The starting design is a 94-residue minibinder that rests two helices against its target, a DUF4440 domain-containing protein from Alphaproteobacteria. Every structure here is modelled, and every gain or loss in binding is a prediction rather than a measurement.

Target sequence: MTTTTPAFAEAVPLEADALHRLLQAWFRAEGTDDPAAIRARFDDGFTMVTPAGKVLTYEQFSGGLPTMRGSRPTLIMQISDVVVRYLDASTALVTYCERQIQDSGTTDRISTALLIARADRPTPMWRHLQETWITP

Starting design: MSIKILERRLRQLERRRDELKRRARRAGGEEAAELERRISIVEANIEMVKEILRQEIEMEKEERRIAREEPRGEGGEHHHHHHHHHRHRRHHHP

Here is the predicted structure of the unmutated complex.
Amino acid sequence: MTTTTPAFAEAVPLEADALHRLLQAWFRAEGTDDPAAIRARFDDGFTMVTPAGKVLTYEQFSGGLPTMRGSRPTLIMQISDVVVRYLDASTALVTYCERQIQDSGTTDRISTALLIARADRPTPMWRHLQETWITP
Amino acid sequence: MSIKILERRLRQLERRRDELKRRARRAGGEEAAELERRISIVEANIEMVKEILRQEIEMEKEERRIAREEPRGEGGEHHHHHHHHHRHRRHHHP
């Protein structure tokens, strides 16, 4: 997708929201039942740390998608306060807040993500994610 | 709604794990290694669903507590918990 730092910098906040549009639809069982569009956003080396402190490999994260489809049918995911903390031509470190709203209640988390630019990929690629609960 | 769905998904994952473990006990070599890799994926997802369930149940309990504190609601009956502060999401969040 992008081959310049200005284009990459502009794409990063858009990608943070765009992925969550796909995930929200997935949890709600809206649209396709093929996880390919979600999987395409991630680098093969992706890892994440959940708010509970569990470390997931890409295979563990990706392998769970079929189980999660339709599991949270009232879920709304809202991204806000996206801040690029570090940026170079191929790498961005970003933080953002995520509010999850559903019939059972609302939660908030703040996330730190590492995104990478690849010339052969149309969007910034998720390389690492760490999530932290925001407590009231 | 999500709690019932997730409980069903957890049972399905647990059955899948048990099936894979039975196959792994009979297998050798590369097949056993592949089955162990698949077991690891399923077990990670079992734990993620359990954590989501714990959070959903806790949110429901807190909403019941808050509902009891409403002007009409100090009468001692349980209300469903609508609390939204401890939502944990684990297995396919970017």

The binder's first helix meets the target between Thr67 and Pro73. Its second helix runs from the target's Glu59 and Gln60, past Leu56 and Ala52, to Trp133 and the stretch from Gln102 to Thr107. A histidine-rich tail follows. All swaps are in the binder, and each mutant is built on, and compared with, the best design so far.

The first mutant combines p.Ser2Pro, p.Ala44Ile, p.Met48Glu and p.Met59Phe, and is predicted to be severely damaging. It yields no reliable bound structure, so its contacts cannot be read. Putting a charge where Met48 lay against the target's greasy Leu56 is a plausible cost, as is crowding the target's Gln60 with isoleucine.

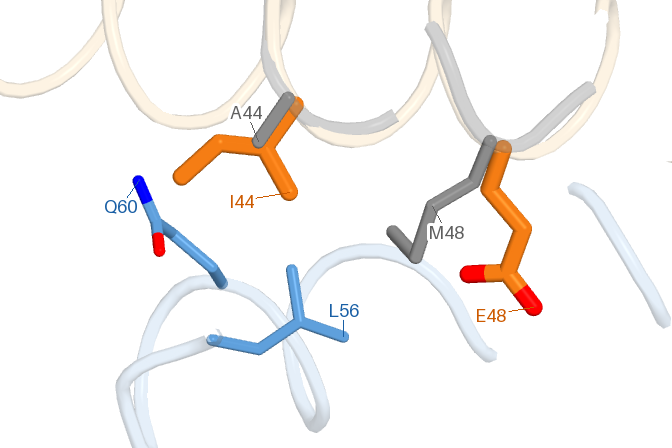
p.Met48Glu and p.Ala44Ile laid onto the earlier pose by target Leu56 and Gln60, with old side chains gray, new ones orange and target residues blue. Throughout, dashed lines are the polar contacts of just the one model drawn; the text follows the consensus of the predictions, so the two can differ.

With p.Arg37Tyr, p.Ile41Met, p.Asn45Arg and p.Glu56Asp, the design underperforms badly in silico and binds in a different pose. Position 37 loses its salt bridge to the target's Glu59, and position 41 leaves the target's Glu59 and Gln60. Arg45 reaches the target's Gly63 and Gly64, and Asp56 pairs with its Arg72, but these new contacts apparently cannot compensate.

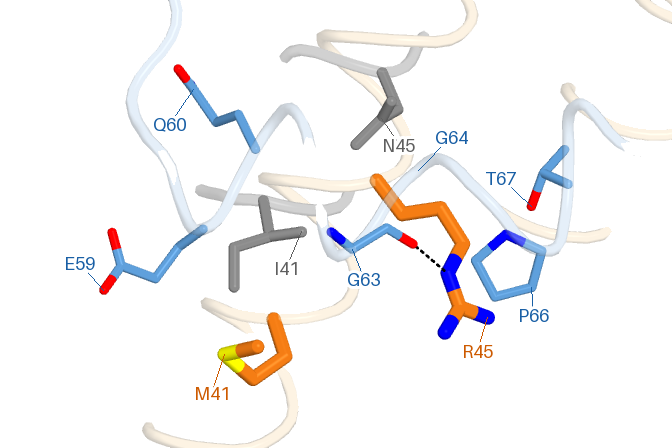
p.Asn45Arg and p.Ile41Met near target Glu59, Gln60, Gly63 and Gly64.

The pairing of p.Ile52Met and p.Met59Leu is predicted to be advantageous. Ile52 only grazed the target's Met68, whereas the longer, flexible methionine settles against both Met68 and Arg72. Leu59 keeps its predecessor's contacts with the target's Ser104, Gly105 and Thr107. The pose shifts, costing the binder's Leu6 and Leu13 their packing. Better filling at position 52 is the likelier source of the gain, though neither swap is tried alone. Both are carried forward.

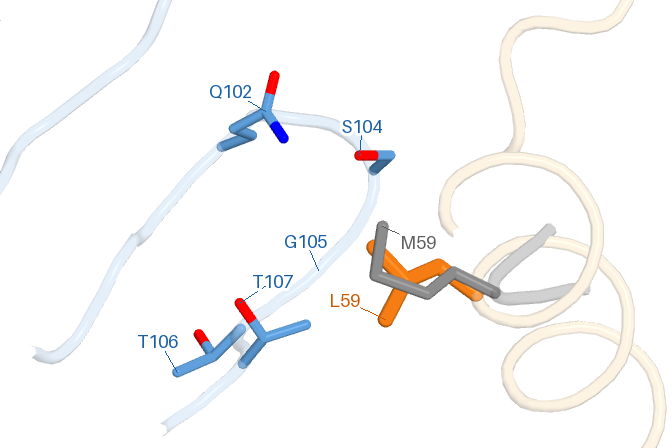
p.Met59Leu beside target Ser104, Gly105 and Thr107.

Together, p.Met1Ser, p.Asn45Ser, p.Gln55Glu and p.His88Leu are predicted to be tolerated, with no clear gain. Glu55 trades hydrogen bonds to the target's Arg72 and Thr107 for salt bridges to its Arg72 and Arg109. Meanwhile, the two serines give up contact with the target's Pro73 and a hydrogen bond to its Gln60 backbone, and the pose shifts. Position 88 stays clear of the interface.

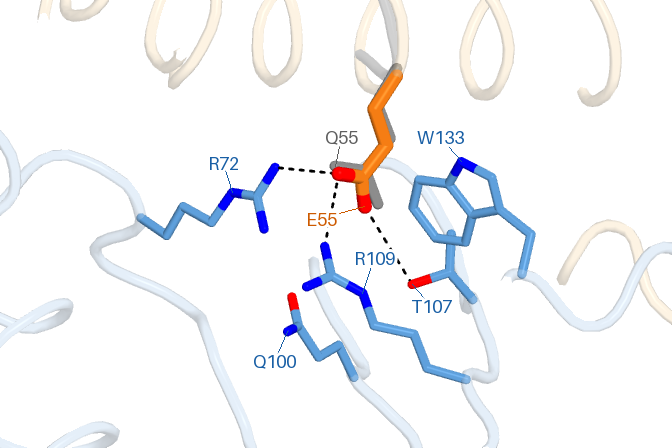
p.Gln55Glu among target Arg72, Arg109 and Trp133.

On their own, p.Met1Ser and p.Asn45Ser also leave predicted binding about level. The same Pro73 contact and Gln60 hydrogen bond disappear from the target side, so both look dispensable. The result also suggests that the previous mutant's salt bridges were not masking a large loss.

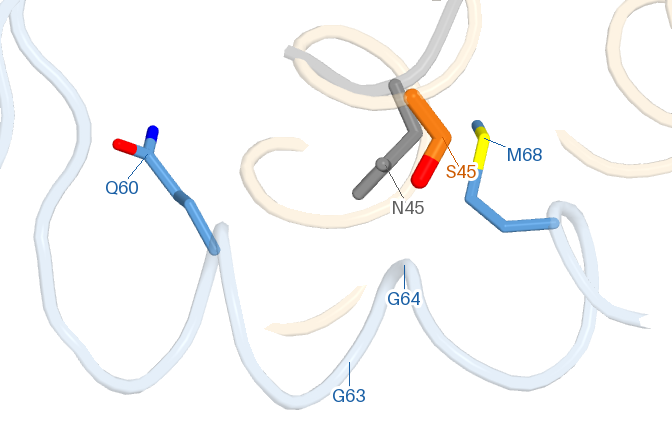
p.Asn45Ser near target Gln60, Gly63 and Gly64.

The combination of p.Arg37Glu and p.Ile41Thr is predicted to be damaging. Ile41 covered the target's Glu59, Gln60 and Gly63, but the smaller, polar threonine hardly reaches them, and the binder's Ser40 loses its hydrogen bond to Gln60. Arg37 was only brushing the target's Glu59 by now, so lost packing seems the simpler explanation, although a new negative charge nearby may contribute.

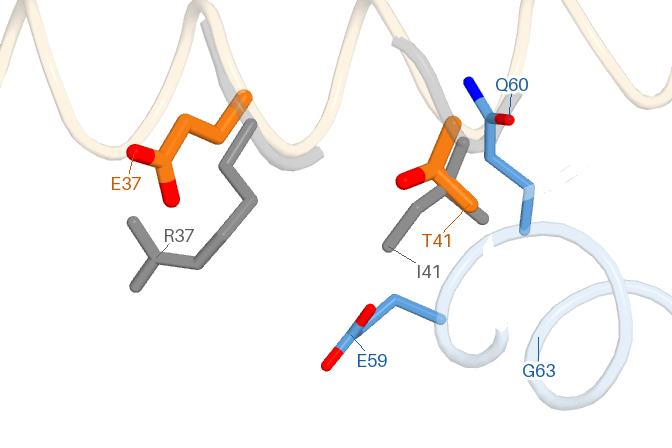
p.Ile41Thr and p.Arg37Glu opposite target Glu59, Gln60 and Gly63.

A mutant carrying p.Ile5Thr and p.Asn45Gln underperforms by a wide margin in silico. No dependable pose emerges. Threonine offers less nonpolar surface where Ile5 met the target's Ser71 and Pro73. Since serine is acceptable at position 45, any harm from glutamine would more likely come from its length than from a missing hydrogen bond.

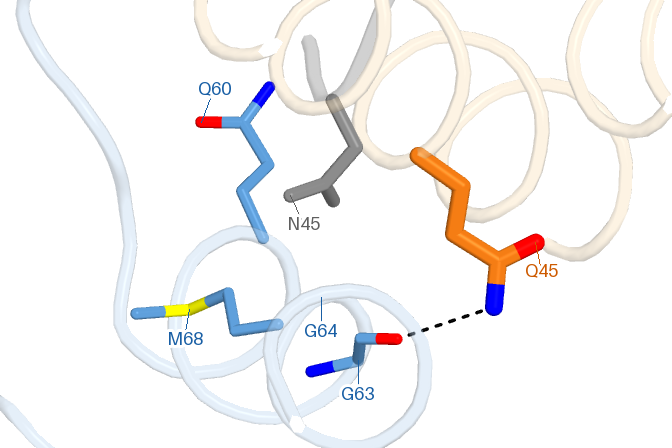
p.Asn45Gln with target Gln60, Gly63 and Gly64.

With p.Met48Val, p.Glu51Asp, p.Glu63Arg and p.Arg64Asp, the mutant outperforms the best design so far in silico. Compact Val48 lets go of the target's Thr50 but keeps Leu56. Asp51 stays against the target's Ala52 and adds a salt bridge to its Lys54. Arg63 donates a hydrogen bond to the backbone of the target's Asp103, where an acidic glutamate may have been a poor neighbor. The binder's Glu60 also comes to rest on the target's Ser104, while Asp64 makes no lasting contact. The credit cannot be divided, and all four swaps are kept.

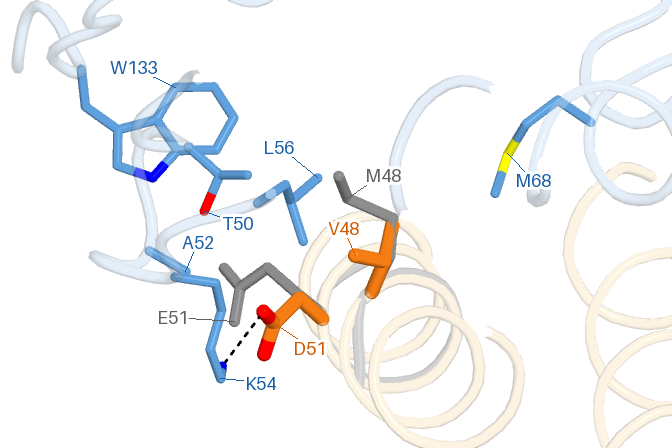
p.Met48Val and p.Glu51Asp by target Ala52, Lys54 and Leu56.

Reverting one of them with p.Asp51Glu, alongside p.Gln55Glu, is predicted to be neutral. Glu51 drops the salt bridge to the target's Lys54 and hydrogen-bonds to its Thr50, while Glu55 pairs with the target's Arg72 and Arg109. Either these changes cancel or the Lys54 bridge matters little.

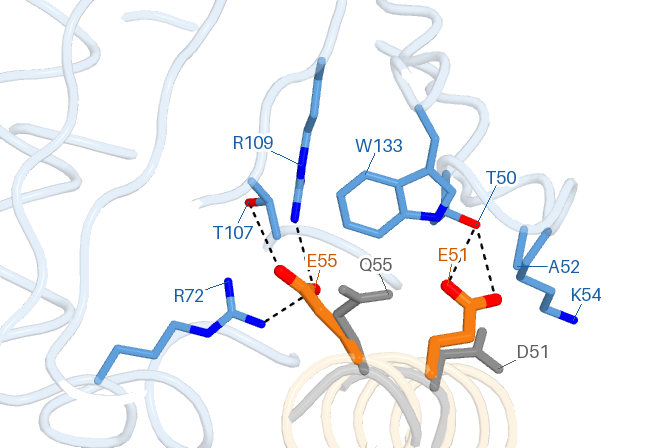
p.Gln55Glu and p.Asp51Glu with target Thr50, Lys54, Arg72 and Arg109.

The set p.Ser2Ala, p.Leu59Phe, p.Glu60Met and p.His86Tyr makes little difference in silico. Phe59 preserves leucine's contacts and adds the target's Thr106, so an aromatic ring fits here and is unlikely to explain the first mutant's failure alone. Ala2 cannot hydrogen-bond to the target's Ser71 backbone, Met60 leaves its Ser104, and Tyr86 finds no steady partner.

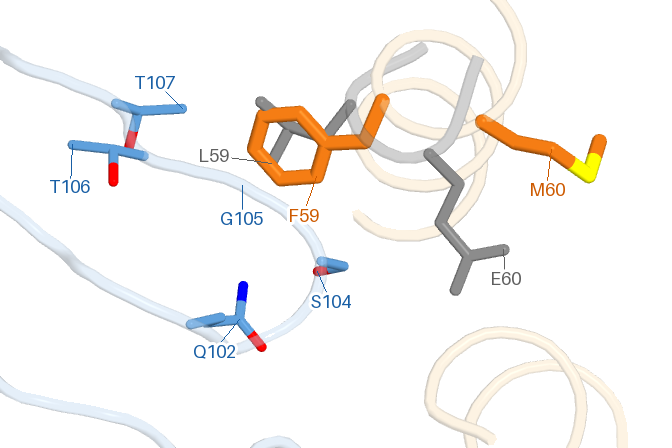
p.Leu59Phe and p.Glu60Met beside target Ser104 to Thr107.

The swaps p.Glu60Asn and p.Glu62Ala are predicted to be tolerated. Asn60 only skims the target's Ser104, and position 62 is off the interface before and after. The binder's Glu56 loses its salt bridge to the target's Arg72 without evident cost.

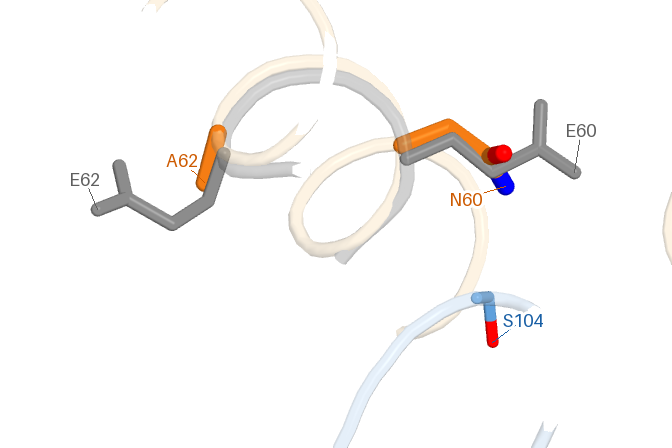
p.Glu60Asn and p.Glu62Ala with target Ser104.

Combining p.Ser2Pro, p.Arg9Lys, p.Asp51Pro and p.Glu56Asp is predicted to be damaging. Lys9 retains arginine's hydrogen bonds to the backbone of the target's Thr67 and Arg69. In the shifted pose, however, shorter Asp56 no longer reaches the target's Ser104, and the prolines forfeit bonds to its Ser71 and Lys54. Those last two bonds have been lost harmlessly before, so proline's tendency to disrupt a helix, especially at position 51, is a stronger suspect.

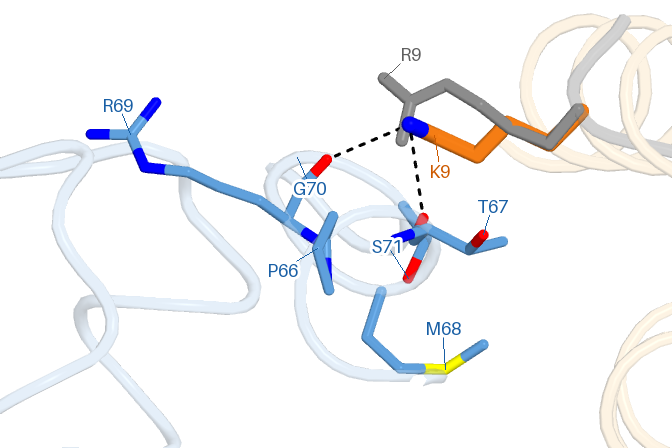
p.Arg9Lys against target Thr67, Arg69 and Ser71.

The mutant with p.Val49Met, p.Leu59His, p.Glu60Leu and p.His88Tyr underperforms in silico. Met49 gains packing against the target's Thr67 and Met68, but the pose moves and the more polar His59 holds only Thr107 of leucine's three target partners. Leu60 leaves the target's Ser104, Arg63 loses its bond to the target's Asp103, and Tyr88 stays uninvolved. Loosening this end of the helix probably outweighs the added packing.

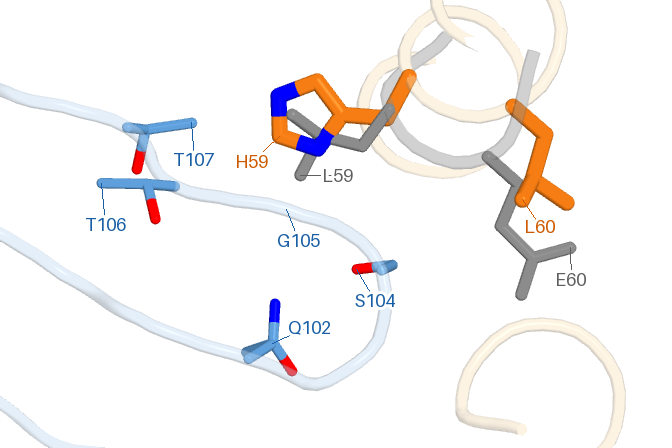
p.Leu59His and p.Glu60Leu near target Ser104, Gly105 and Thr107.

Predicted binding holds steady with p.Ser2Ala and p.Gln55Glu. Ala2 again gives up the hydrogen bond to the target's Ser71, and Glu55 pairs with its Arg72 while staying against Trp133. An acid suits this basic patch on paper, yet it has repeatedly brought no net gain.

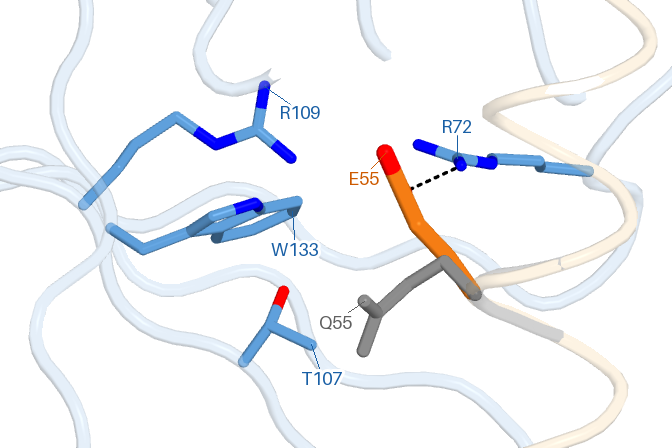
p.Gln55Glu with target Arg72 and Trp133.

Introducing p.Leu13Gln, p.Ile41Tyr, p.Asp51Leu and p.His86Val is predicted to be highly damaging. The binder adopts a different pose, with Tyr41 against the target's Ala40, Arg121 and Pro122, and Gln13 just reaching Pro122. Leu51 and Val86 have no stable contacts. Tyrosine may be too bulky for isoleucine's old seat on the target helix, and leucine cannot pair with the target's Lys54.

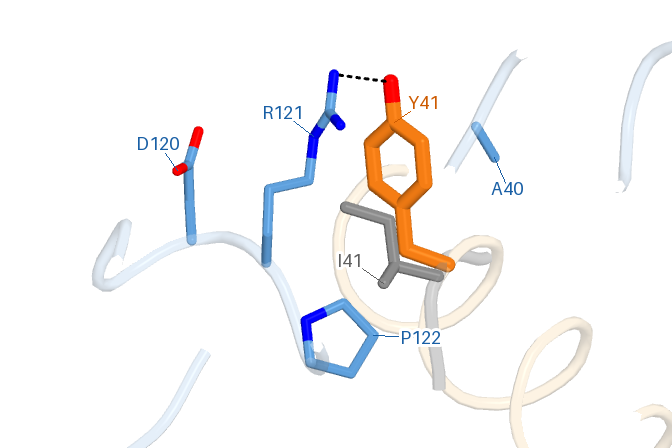
p.Ile41Tyr by target Ala40, Arg121 and Pro122, with the old binder laid onto the new pose.

A large predicted loss follows p.Val48Tyr, p.Glu56Tyr, p.Glu60Leu and p.His86Leu. Tyr48 leaves the target's Leu56 for its Thr50 and Met68. Tyr56 hydrogen-bonds to the target's Arg72 but gives up the bonds to its Gln102 and Ser104. Leu60 still meets that serine, and Leu86 touches nothing steadily. The binder's Met52 and Leu59 lose the target's Met68 and Ser104 respectively, suggesting that the two rings displace well-placed neighbors.

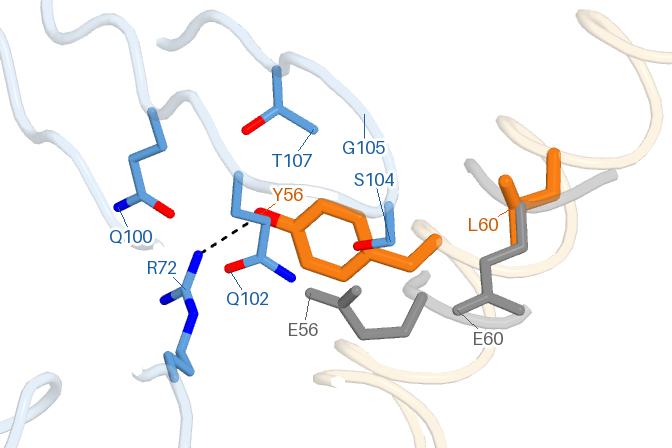
p.Glu56Tyr and p.Glu60Leu among target Arg72, Gln102, Ser104 and Thr107.

By computation, p.Ala24Leu, p.Glu56Gln, p.His85Phe and p.His88Leu are tolerated. Gln56 loses the salt bridge to the target's Arg72 but keeps both hydrogen bonds to its Gln102 and Ser104, so reach and hydrogen bonding seem to count for more than charge. The other three new side chains sit away from the target.

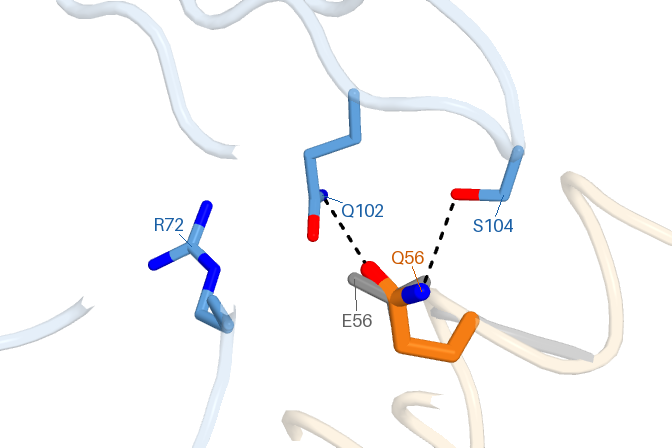
p.Glu56Gln with target Arg72, Gln102 and Ser104.

With p.Ser2Asn, p.Ala44Leu, p.Leu59Ser and p.His84Asn, the design underperforms in silico. The pose shifts, Asn2 switches its hydrogen bond from the target's Ser71 to Gln102, and Asn84 brushes the target's Thr106. Leu44 adds contact with the target's Leu56, but little Ser59 loses its Gly105 and Thr107. As with histidine, thinner packing at position 59 is a reasonable explanation, though the bulk at 44 could also interfere.

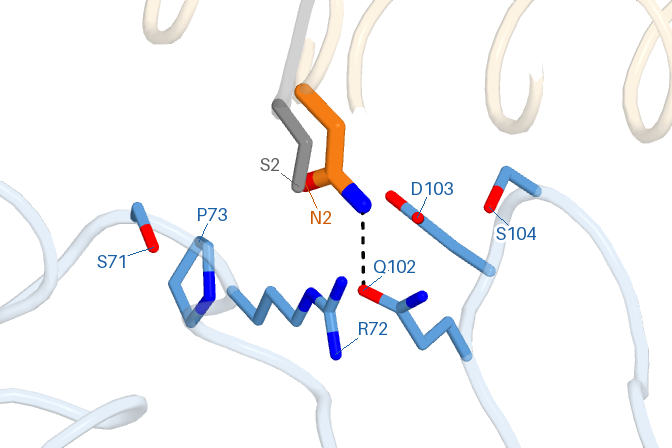
p.Ser2Asn near target Ser71, Gln102 and Asp103.

The swaps p.Asn45Ser, p.Glu70Ala, p.Glu74Thr and p.His88Leu have no clear predicted effect. Ser45 once more lacks the bond to the target's Gln60 backbone, and the binder's Ile41 slips off that residue as the pose shifts. The three loop positions remain outside the interface.

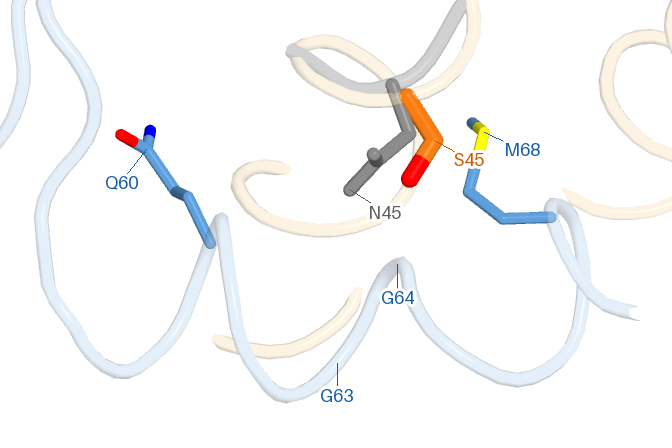
p.Asn45Ser beside target Gln60 and Gly64.

The overall best design carries p.Met48Val, p.Glu51Asp, p.Ile52Met, p.Met59Leu, p.Glu63Arg and p.Arg64Asp. It far outperforms the starting design in silico, and its interface is predicted with confidence.

Final design: MSIKILERRLRQLERRRDELKRRARRAGGEEAAELERRISIVEANIEVVKDMLRQEIELEKERDRIAREEPRGEGGEHHHHHHHHHRHRRHHHP

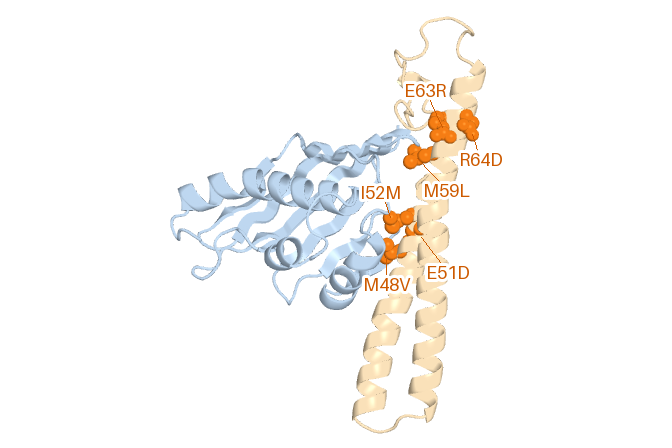
The whole final complex, with the target pale blue, the binder pale orange and side chains that differ from the start as orange spheres.

The predictions favor a row of well-fitted nonpolar side chains along the binder's second helix: Ile41 against the target's Glu59, Gln60 and Gly63, Val48 on its Leu56, Met52 on its Met68, and leucine or phenylalanine at 59 across its Ser104, Gly105 and Thr107. Among the binder's polar residues, glutamate or glutamine at 56 reaches the target's Gln102 and Ser104, an acid at 51 suits the edge by its Lys54, and Arg63 bonds to its Asp103 backbone. On the first helix, the favored designs keep Ile5 against the target's Ser71 and Pro73, and Arg9 bonded to the backbone of its Thr67 and Arg69.

Binder positions 1, 55 and 60 and the sampled tail positions allow some variation, and extra salt bridges do not reliably help. Because the swaps came in groups, the warnings are inferences, but the predictions argue against helix prolines, larger side chains at 44 and 45, tyrosine at 41, 48 or 56, and polar replacements at 5, 41, 48 or 59.